Side-chain preferences of a minibinder against a Burkholderiaceae response regulator

A surface that places hydrophobic side chains beside charged loops and exposed backbone asks a binder to bury nonpolar area without leaving polar groups unpaired. The site studied here, on a response regulator transcription factor from Burkholderiaceae, posed this problem for a 63-residue minibinder. All structures were computed, and all outcomes came from comparing predicted interfaces, not from measurement.

Target sequence, possibly a single domain: MSDSNPSVAVIDDDMSVGRAVKRLLQSVSIGADTYPSGDEFLDTLAAIPRYRPGCVILDIQMPGTNGLEVQRRLSGSGIPVILTTAYDDAGVRSQGLALGAFGNLCKPFNAAILIQAVQAALGIAPAP

Starting binder: PSLLEQLQMALRRFQETPISAAETEREIERRVAANPDDPFKDYYRAQALSRLRYYDKRRRAAQ

Modelled complex:
């Protein structure tokens, strides 16, 4: 039984990407919050004890805190992480897999594929 | 081809040829404008421009 409104955290230093993803998820009734850096997300996570997103969409090529480090901090939490990247690098892809990423997507990626990945991470069946 | 495919081709061209980032950005904007009925056009535009900026930064750093 799902009686919650799961929140997705979108972590991308490009605010236009974050806004576009948030609007896309809203179109299928999935709430999302955006963070312009890994540090802002981690600060929010630490500051609000009941805050636990159901899924994180994480840009691994942000300035500041490395996205793979954010994923490392989350790896023991049980929160699914979908990694996004602007550059498909085998080394980066391999590191994400080693940290147990739920998915890995290279920009620009298909809108339906992102929605399906988020729905799977949240445990929501796709609409027929 | 779909808008997504058109933007993917523009980004590939930027990676494979000496076309400028400014010219590639103009191509991306033209393709988006030519596909006003694609319900995901703003989503694809934002992602394509983000990837272009990342590639342009890497190209400049490699000089």
């Amino acid at each position: 039984m799902s009686d919650s409104n799961p929140s997705v955290a979108v972590i991308d230093d490009d605010m236009s990407v974050g806004r576009a993803v948030k609007r896309l998820l809203q179109s299928v009734s999935i709430g999302a919050d955006t963070y312009p850096s890994g540090d802002e997300f981690l600060d929010t996570l630490a500051a609000i004890p009941r805050y636990r997103p159901g899924c994180v969409i994480l840009d691994i090529q942000m300035p500041g805190t490395n996205g793979l480090e954010v994923q490392r901090r989350l790896s023991g939490s049980g929160i699914p992480v979908i990694l996004t990247t602007a550059y498909d690098d085998a080394g980066v892809r391999s590191q994400g897999l080693a940290l147990g990423a739920f998915g890995n997507l290279c920009k620009p990626f298909n809108a339906a594929i992102l929605i399906q990945a988020v729905q799977a991470a949240l445990g929501i069946a796709p609409a027929p | 081809p779909s808008l997504l495919e058109q933007l993917q081709m523009a980004l590939r061209r930027f990676q494979e040829t000496p076309i400028s980032a400014a010219e590639t950005e103009r191509e991306i904007e033209r393709r988006v404008a030519a596909n006003p009925d694609d319900p995901f056009k703003d989503y694809y535009r934002a992602q394509a421009l983000s990837r272009l900026r990342y590639y342009d930064k890497r190209r400049r750093a490699a000089q």

Helix 3 of the binder supplied most of the interface, running from the target's hydrophobic patch at A20, V21, L24 and A111, past D14 and K107, to A86 and Y87. Helix 1 rested against target P108. Each design made one edit to the reference, the best binder up to that point, which was initially the starting sequence.

1. The edit Y43W, in helix 3, was predicted to be severely damaging. The tyrosine had lain against target A20, V21, L24, F109, A111 and L114 and hydrogen-bonded to the F109 backbone. With tryptophan, the binder could not be placed reliably, perhaps because the indole was too bulky for the patch.

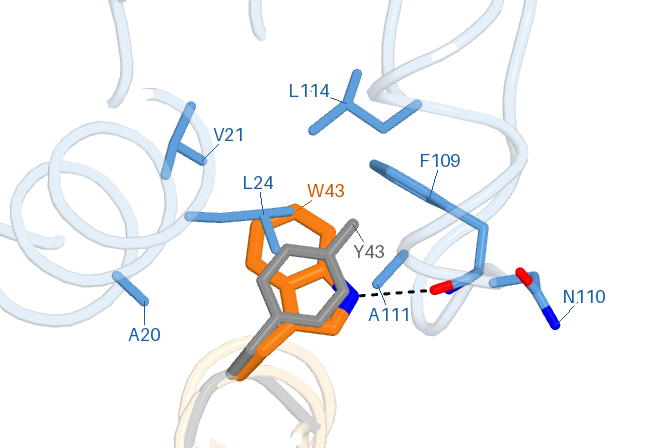
Y43W beside target A20, V21, L24 and F109, with the old side chain gray, the new one orange and target residues blue. The close-ups each come from a single predicted structure, whose polar contacts are dashed; the text follows the consensus of the predictions, so the two can differ.

2. With Y43L, predicted affinity rose sharply, and this design became the reference. Leucine touched only target A20, V21 and A111 and gave up the hydrogen bond, while binder Y44 gained contact with target A111, and binder Q47 with target K107. A compact, branched side chain may have let the helix settle more closely.

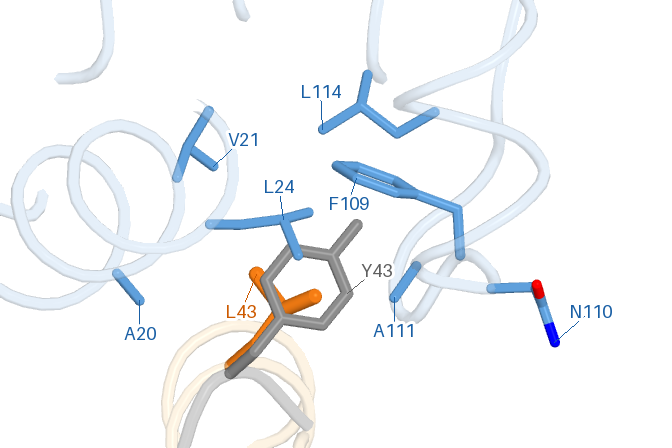
Y43L among target A20, V21, L24, F109 and A111.

3. Y54F, further along helix 3, was predicted to be tolerated, with no clear gain, and was not kept. Phenylalanine met target Q61, A86 and Y87 as tyrosine had, suggesting that the hydroxyl contributed little.

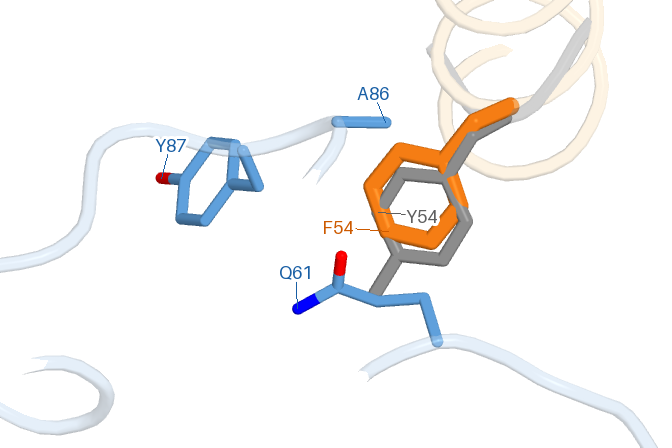
Y54F with target Q61, A86 and Y87.

4. The L43A design was far less likely to bind than the reference, by the model. No dependable arrangement of the complex emerged. A methyl group was probably too small to replace leucine against target A20, V21 and A111.

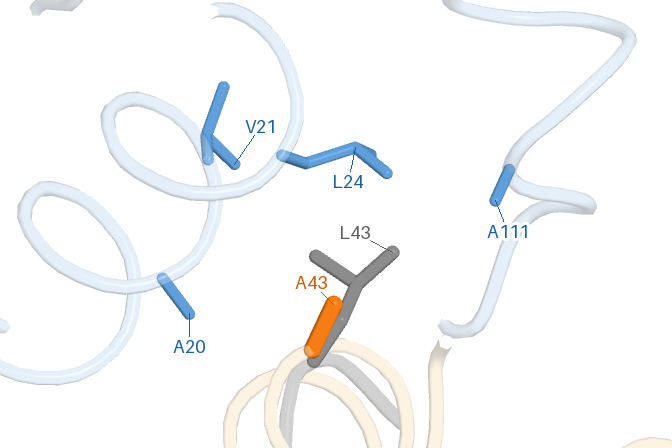
L43A near target A20, V21, L24 and A111.

5. L43M underperformed the reference by a wide margin in silico. Methionine retained target A20 and A111 but exchanged V21 for L24, and binder S50 lost contact with target D14. Hydrophobicity alone thus seemed insufficient, with the flexible, unbranched chain fitting less well than leucine.

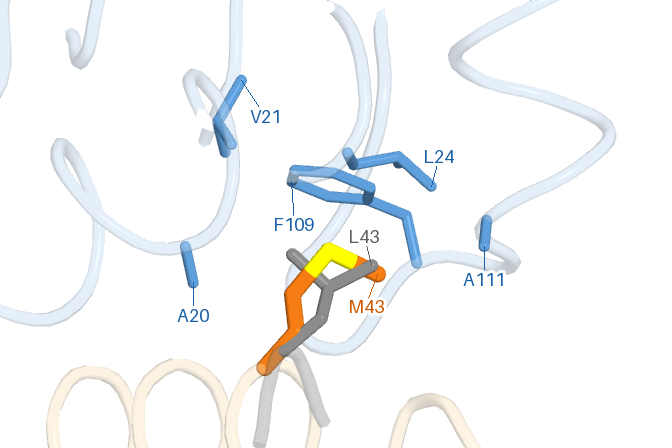
L43M alongside target A20, V21, L24 and A111.

6. Q47D, in helix 3, caused a steep fall in predicted affinity. Aspartate preserved glutamine's contacts with target K107, P108 and F109, including the hydrogen bond to the F109 backbone. However, binder L43 lost target V21, and binder Y55 lost both target Y87 and its hydrogen bond to the A86 backbone. The shorter side chain may have shifted the helix, and burying its charge may have added a cost.

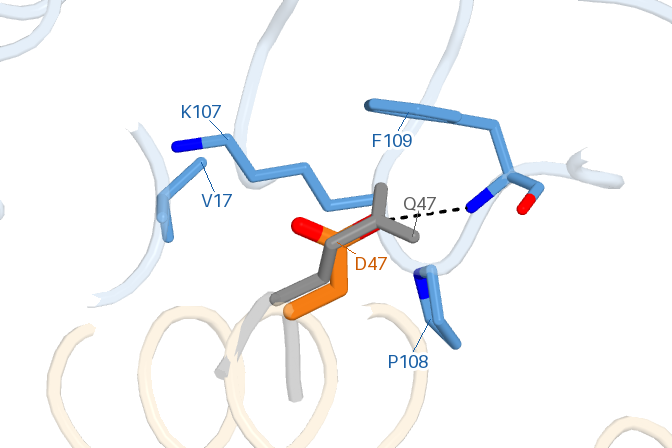
Q47D with target V17, K107, P108 and F109.

7. Y44H was predicted to be highly damaging. This helix 3 tyrosine had rested on target N110 and A111 and hydrogen-bonded to the A111 backbone. The histidine design yielded no trustworthy binding geometry, possibly because the smaller ring could not provide both the packing and the bond.

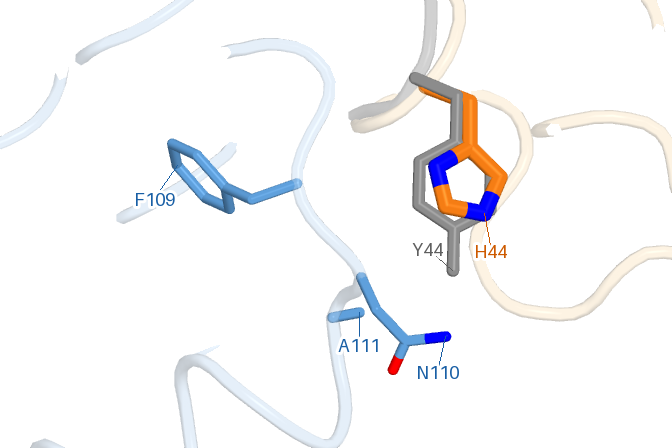
Y44H beside target F109, N110 and A111.

8. S50K left the binder much less likely to bind, by the model. Serine, on helix 3, had touched target D14 and hydrogen-bonded to target K107. Lysine contacted target D12, D14 and V17 and formed salt bridges with D12, D13 and D59, but its charge lay close to that of K107, which lost contact with binder Q47. Repulsion and crowding plausibly outweighed the new ion pairs.

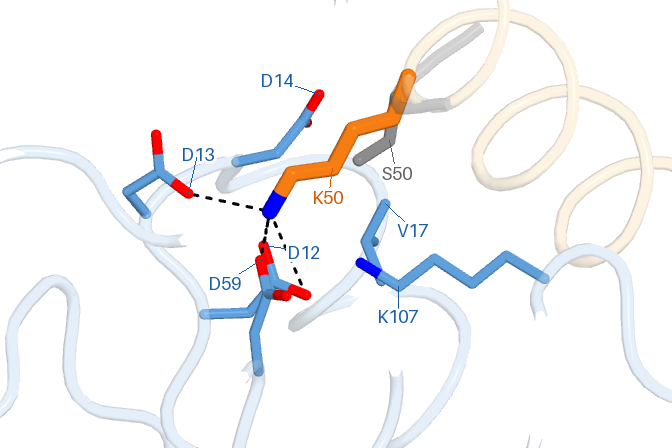
S50K among target D12, D13, D14, D59 and K107.

9. F40M, in the loop before helix 3, underperformed in silico. Methionine still reached phenylalanine's partners, target L24 and A111, but binder Y44 no longer packed against A111. The rigid ring may have covered this edge of the patch better and helped to position Y44.

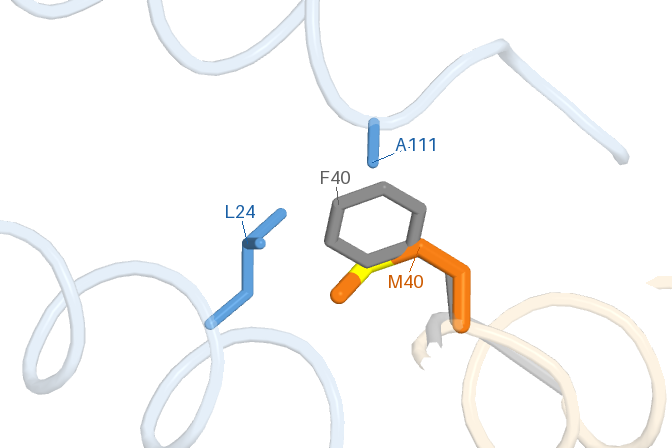
F40M next to target L24 and A111.

10. With L4F, in helix 1, predicted affinity fell greatly. Phenylalanine added target F109 to leucine's contacts with P108 and N110. Meanwhile, binder L43 lost target V21, binder Q47 lost target K107, and the hydrogen bond of binder S50 moved from K107 to target D14. The added bulk appeared to disturb the seating of helix 3.

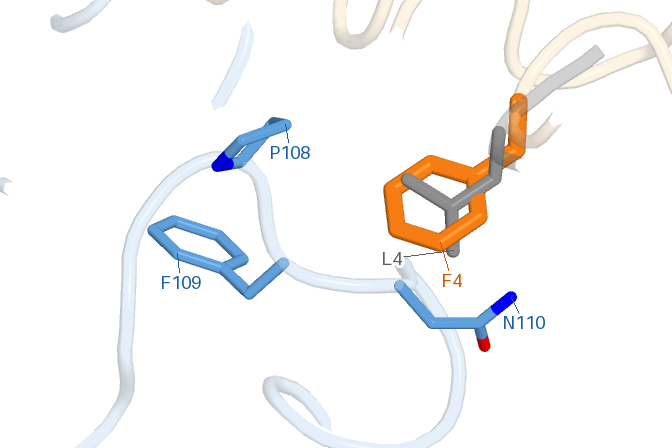
L4F with target P108, F109 and N110.

11. Q8Y, also in helix 1, performed about as well as the reference in silico and was not carried forward. Tyrosine kept glutamine's packing and backbone hydrogen bond at target P108 and added a bond to the target C106 backbone. This gain may have been offset elsewhere, as binder Y55 lost its bond to target A86, and binder R58 its bond and packing with target Y87.

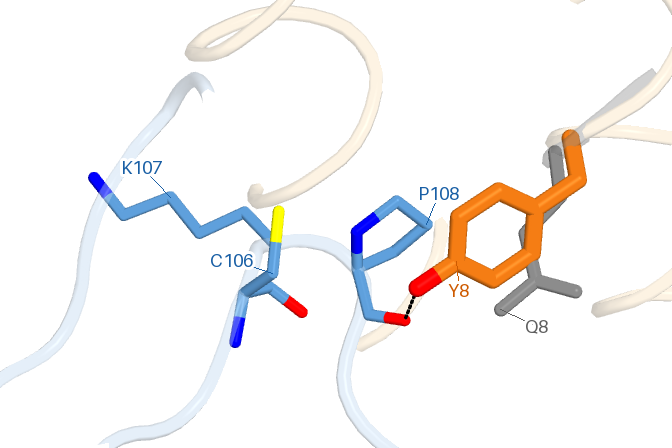
Q8Y near target C106, K107 and P108.

12. Y44Q was predicted to be strongly damaging. Glutamine only grazed target F109, forfeiting tyrosine's packing on N110 and A111 and its backbone hydrogen bond. Binder L43 shifted from target V21 to F109, and binder Q47 and S50 lost their interactions with target K107. As with histidine, hydrogen-bonding capacity seemed inadequate without tyrosine's shape and reach.

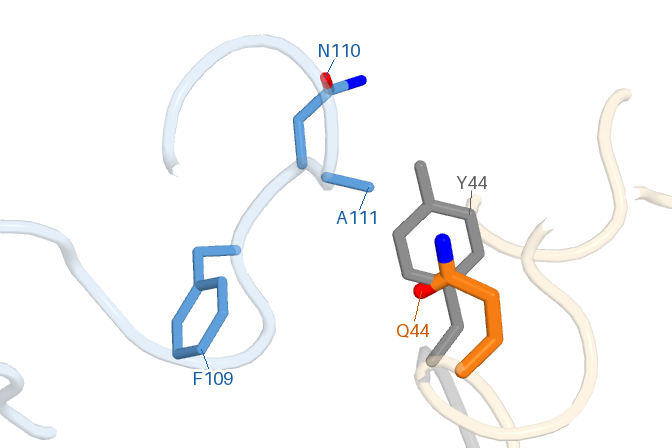
Y44Q alongside target F109, N110 and A111.

13. R51A, in helix 3, was predicted to be advantageous, and this design became the reference. Arginine had contacted target A86 and K107 and hydrogen-bonded to the backbone of each. Alanine touched only A86, and binder R58 lost its hydrogen bond to target Y87. These losses did not explain the improvement, although removing a long, positively charged side chain from beside K107 may have helped.

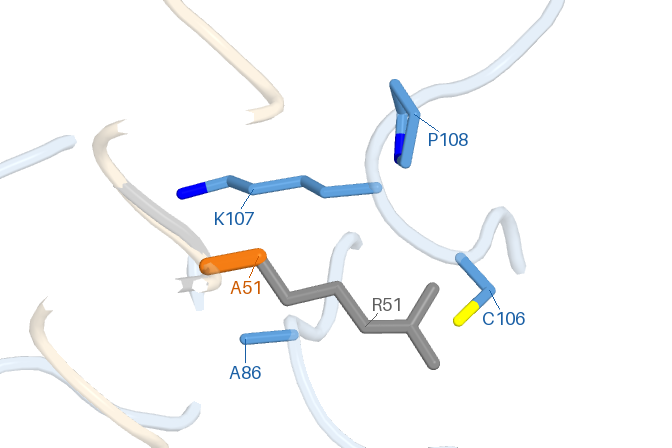
R51A with target A86, C106, K107 and P108.

14. L43W, now in the presence of A51, markedly underperformed in silico. Tryptophan extended leucine's contacts to target L24, F109 and L114, but binder Y44 lost its hydrogen bond to target A111, and binder Q47 its contact with target K107. Consistent with design 1, the large ring probably held neighboring residues away from their partners.

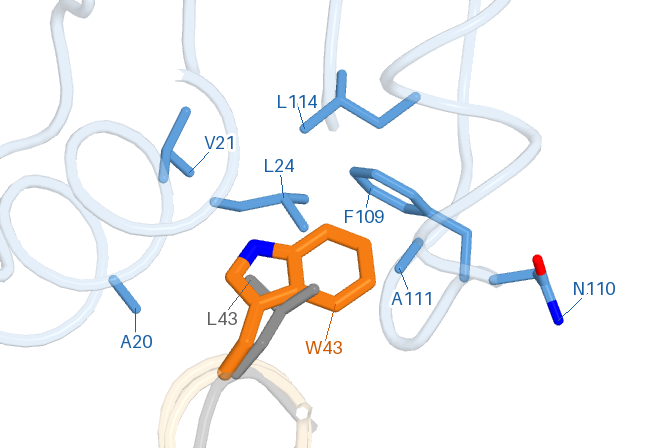
L43W among target A20, V21, L24, F109, A111 and L114.

15. Y54W left predicted affinity essentially unchanged, and the reference was retained. Tryptophan kept tyrosine's contacts with target Q61, A86 and Y87, although binder Y55 ceased to pack against A86. Together with design 3, this suggested room for aromatic rings of different sizes.

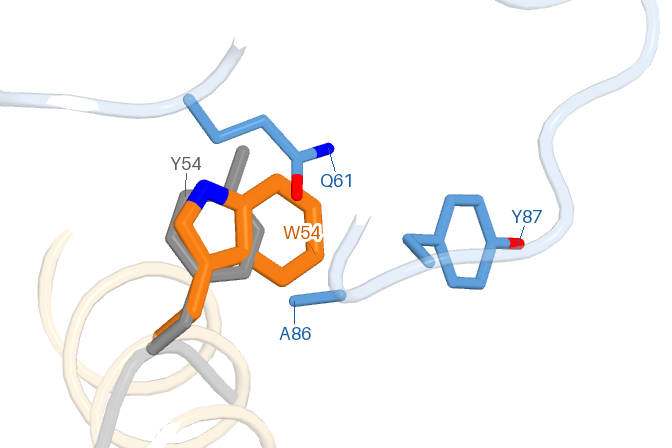
Y54W beside target Q61, A86 and Y87.

16. The S50L design was, by the model, far less likely to bind. Its position on the target was too uncertain for contacts to be assigned. Leucine could not reproduce serine's hydrogen bond to target K107 and, like lysine, may have been too large for the space beside target D14.

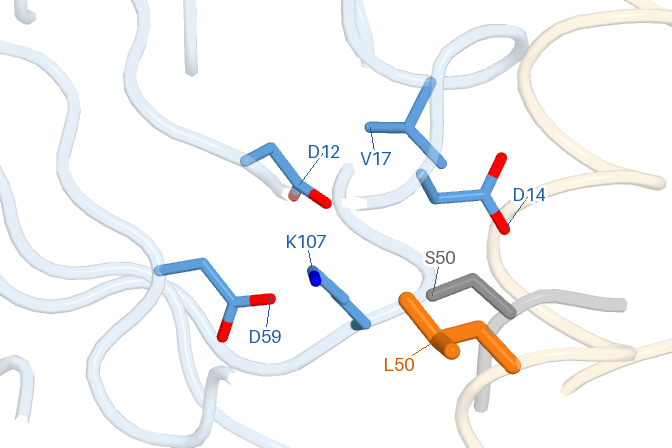
S50L near target D12, D14, V17, D59 and K107.

The best overall was design 13, which carried Y43L and R51A. Its interface was predicted with confidence, and it greatly outperformed the starting binder in silico.

Final binder: PSLLEQLQMALRRFQETPISAAETEREIERRVAANPDDPFKDLYRAQALSALRYYDKRRRAAQ

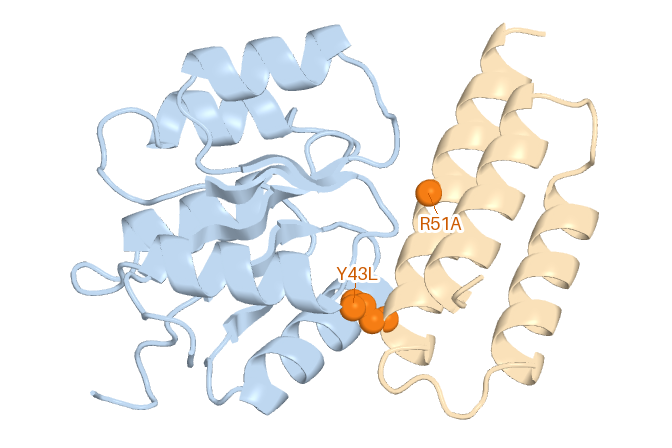
The whole final complex, with the target pale blue, the binder pale orange and the side chains changed by Y43L and R51A as orange spheres.

The predictions favored side-chain fit over additional contacts. Against the target's hydrophobic patch, they preferred leucine at binder position 43 to alanine, methionine, tyrosine or tryptophan, and phenylalanine to methionine at 40. Along target K107 to A111, they favored tyrosine at 44 and neutral glutamine at 47, each hydrogen-bonded to backbone. Small residues were preferred near target K107: polar serine at 50 and alanine at 51. Position 54 accepted every aromatic tried, and position 8 either glutamine or tyrosine. The choices to avoid, by the model, were a ring in place of L4, shorter polar substitutes for Y44, aspartate at 47, bulk at 50, and long cationic side chains close to target K107.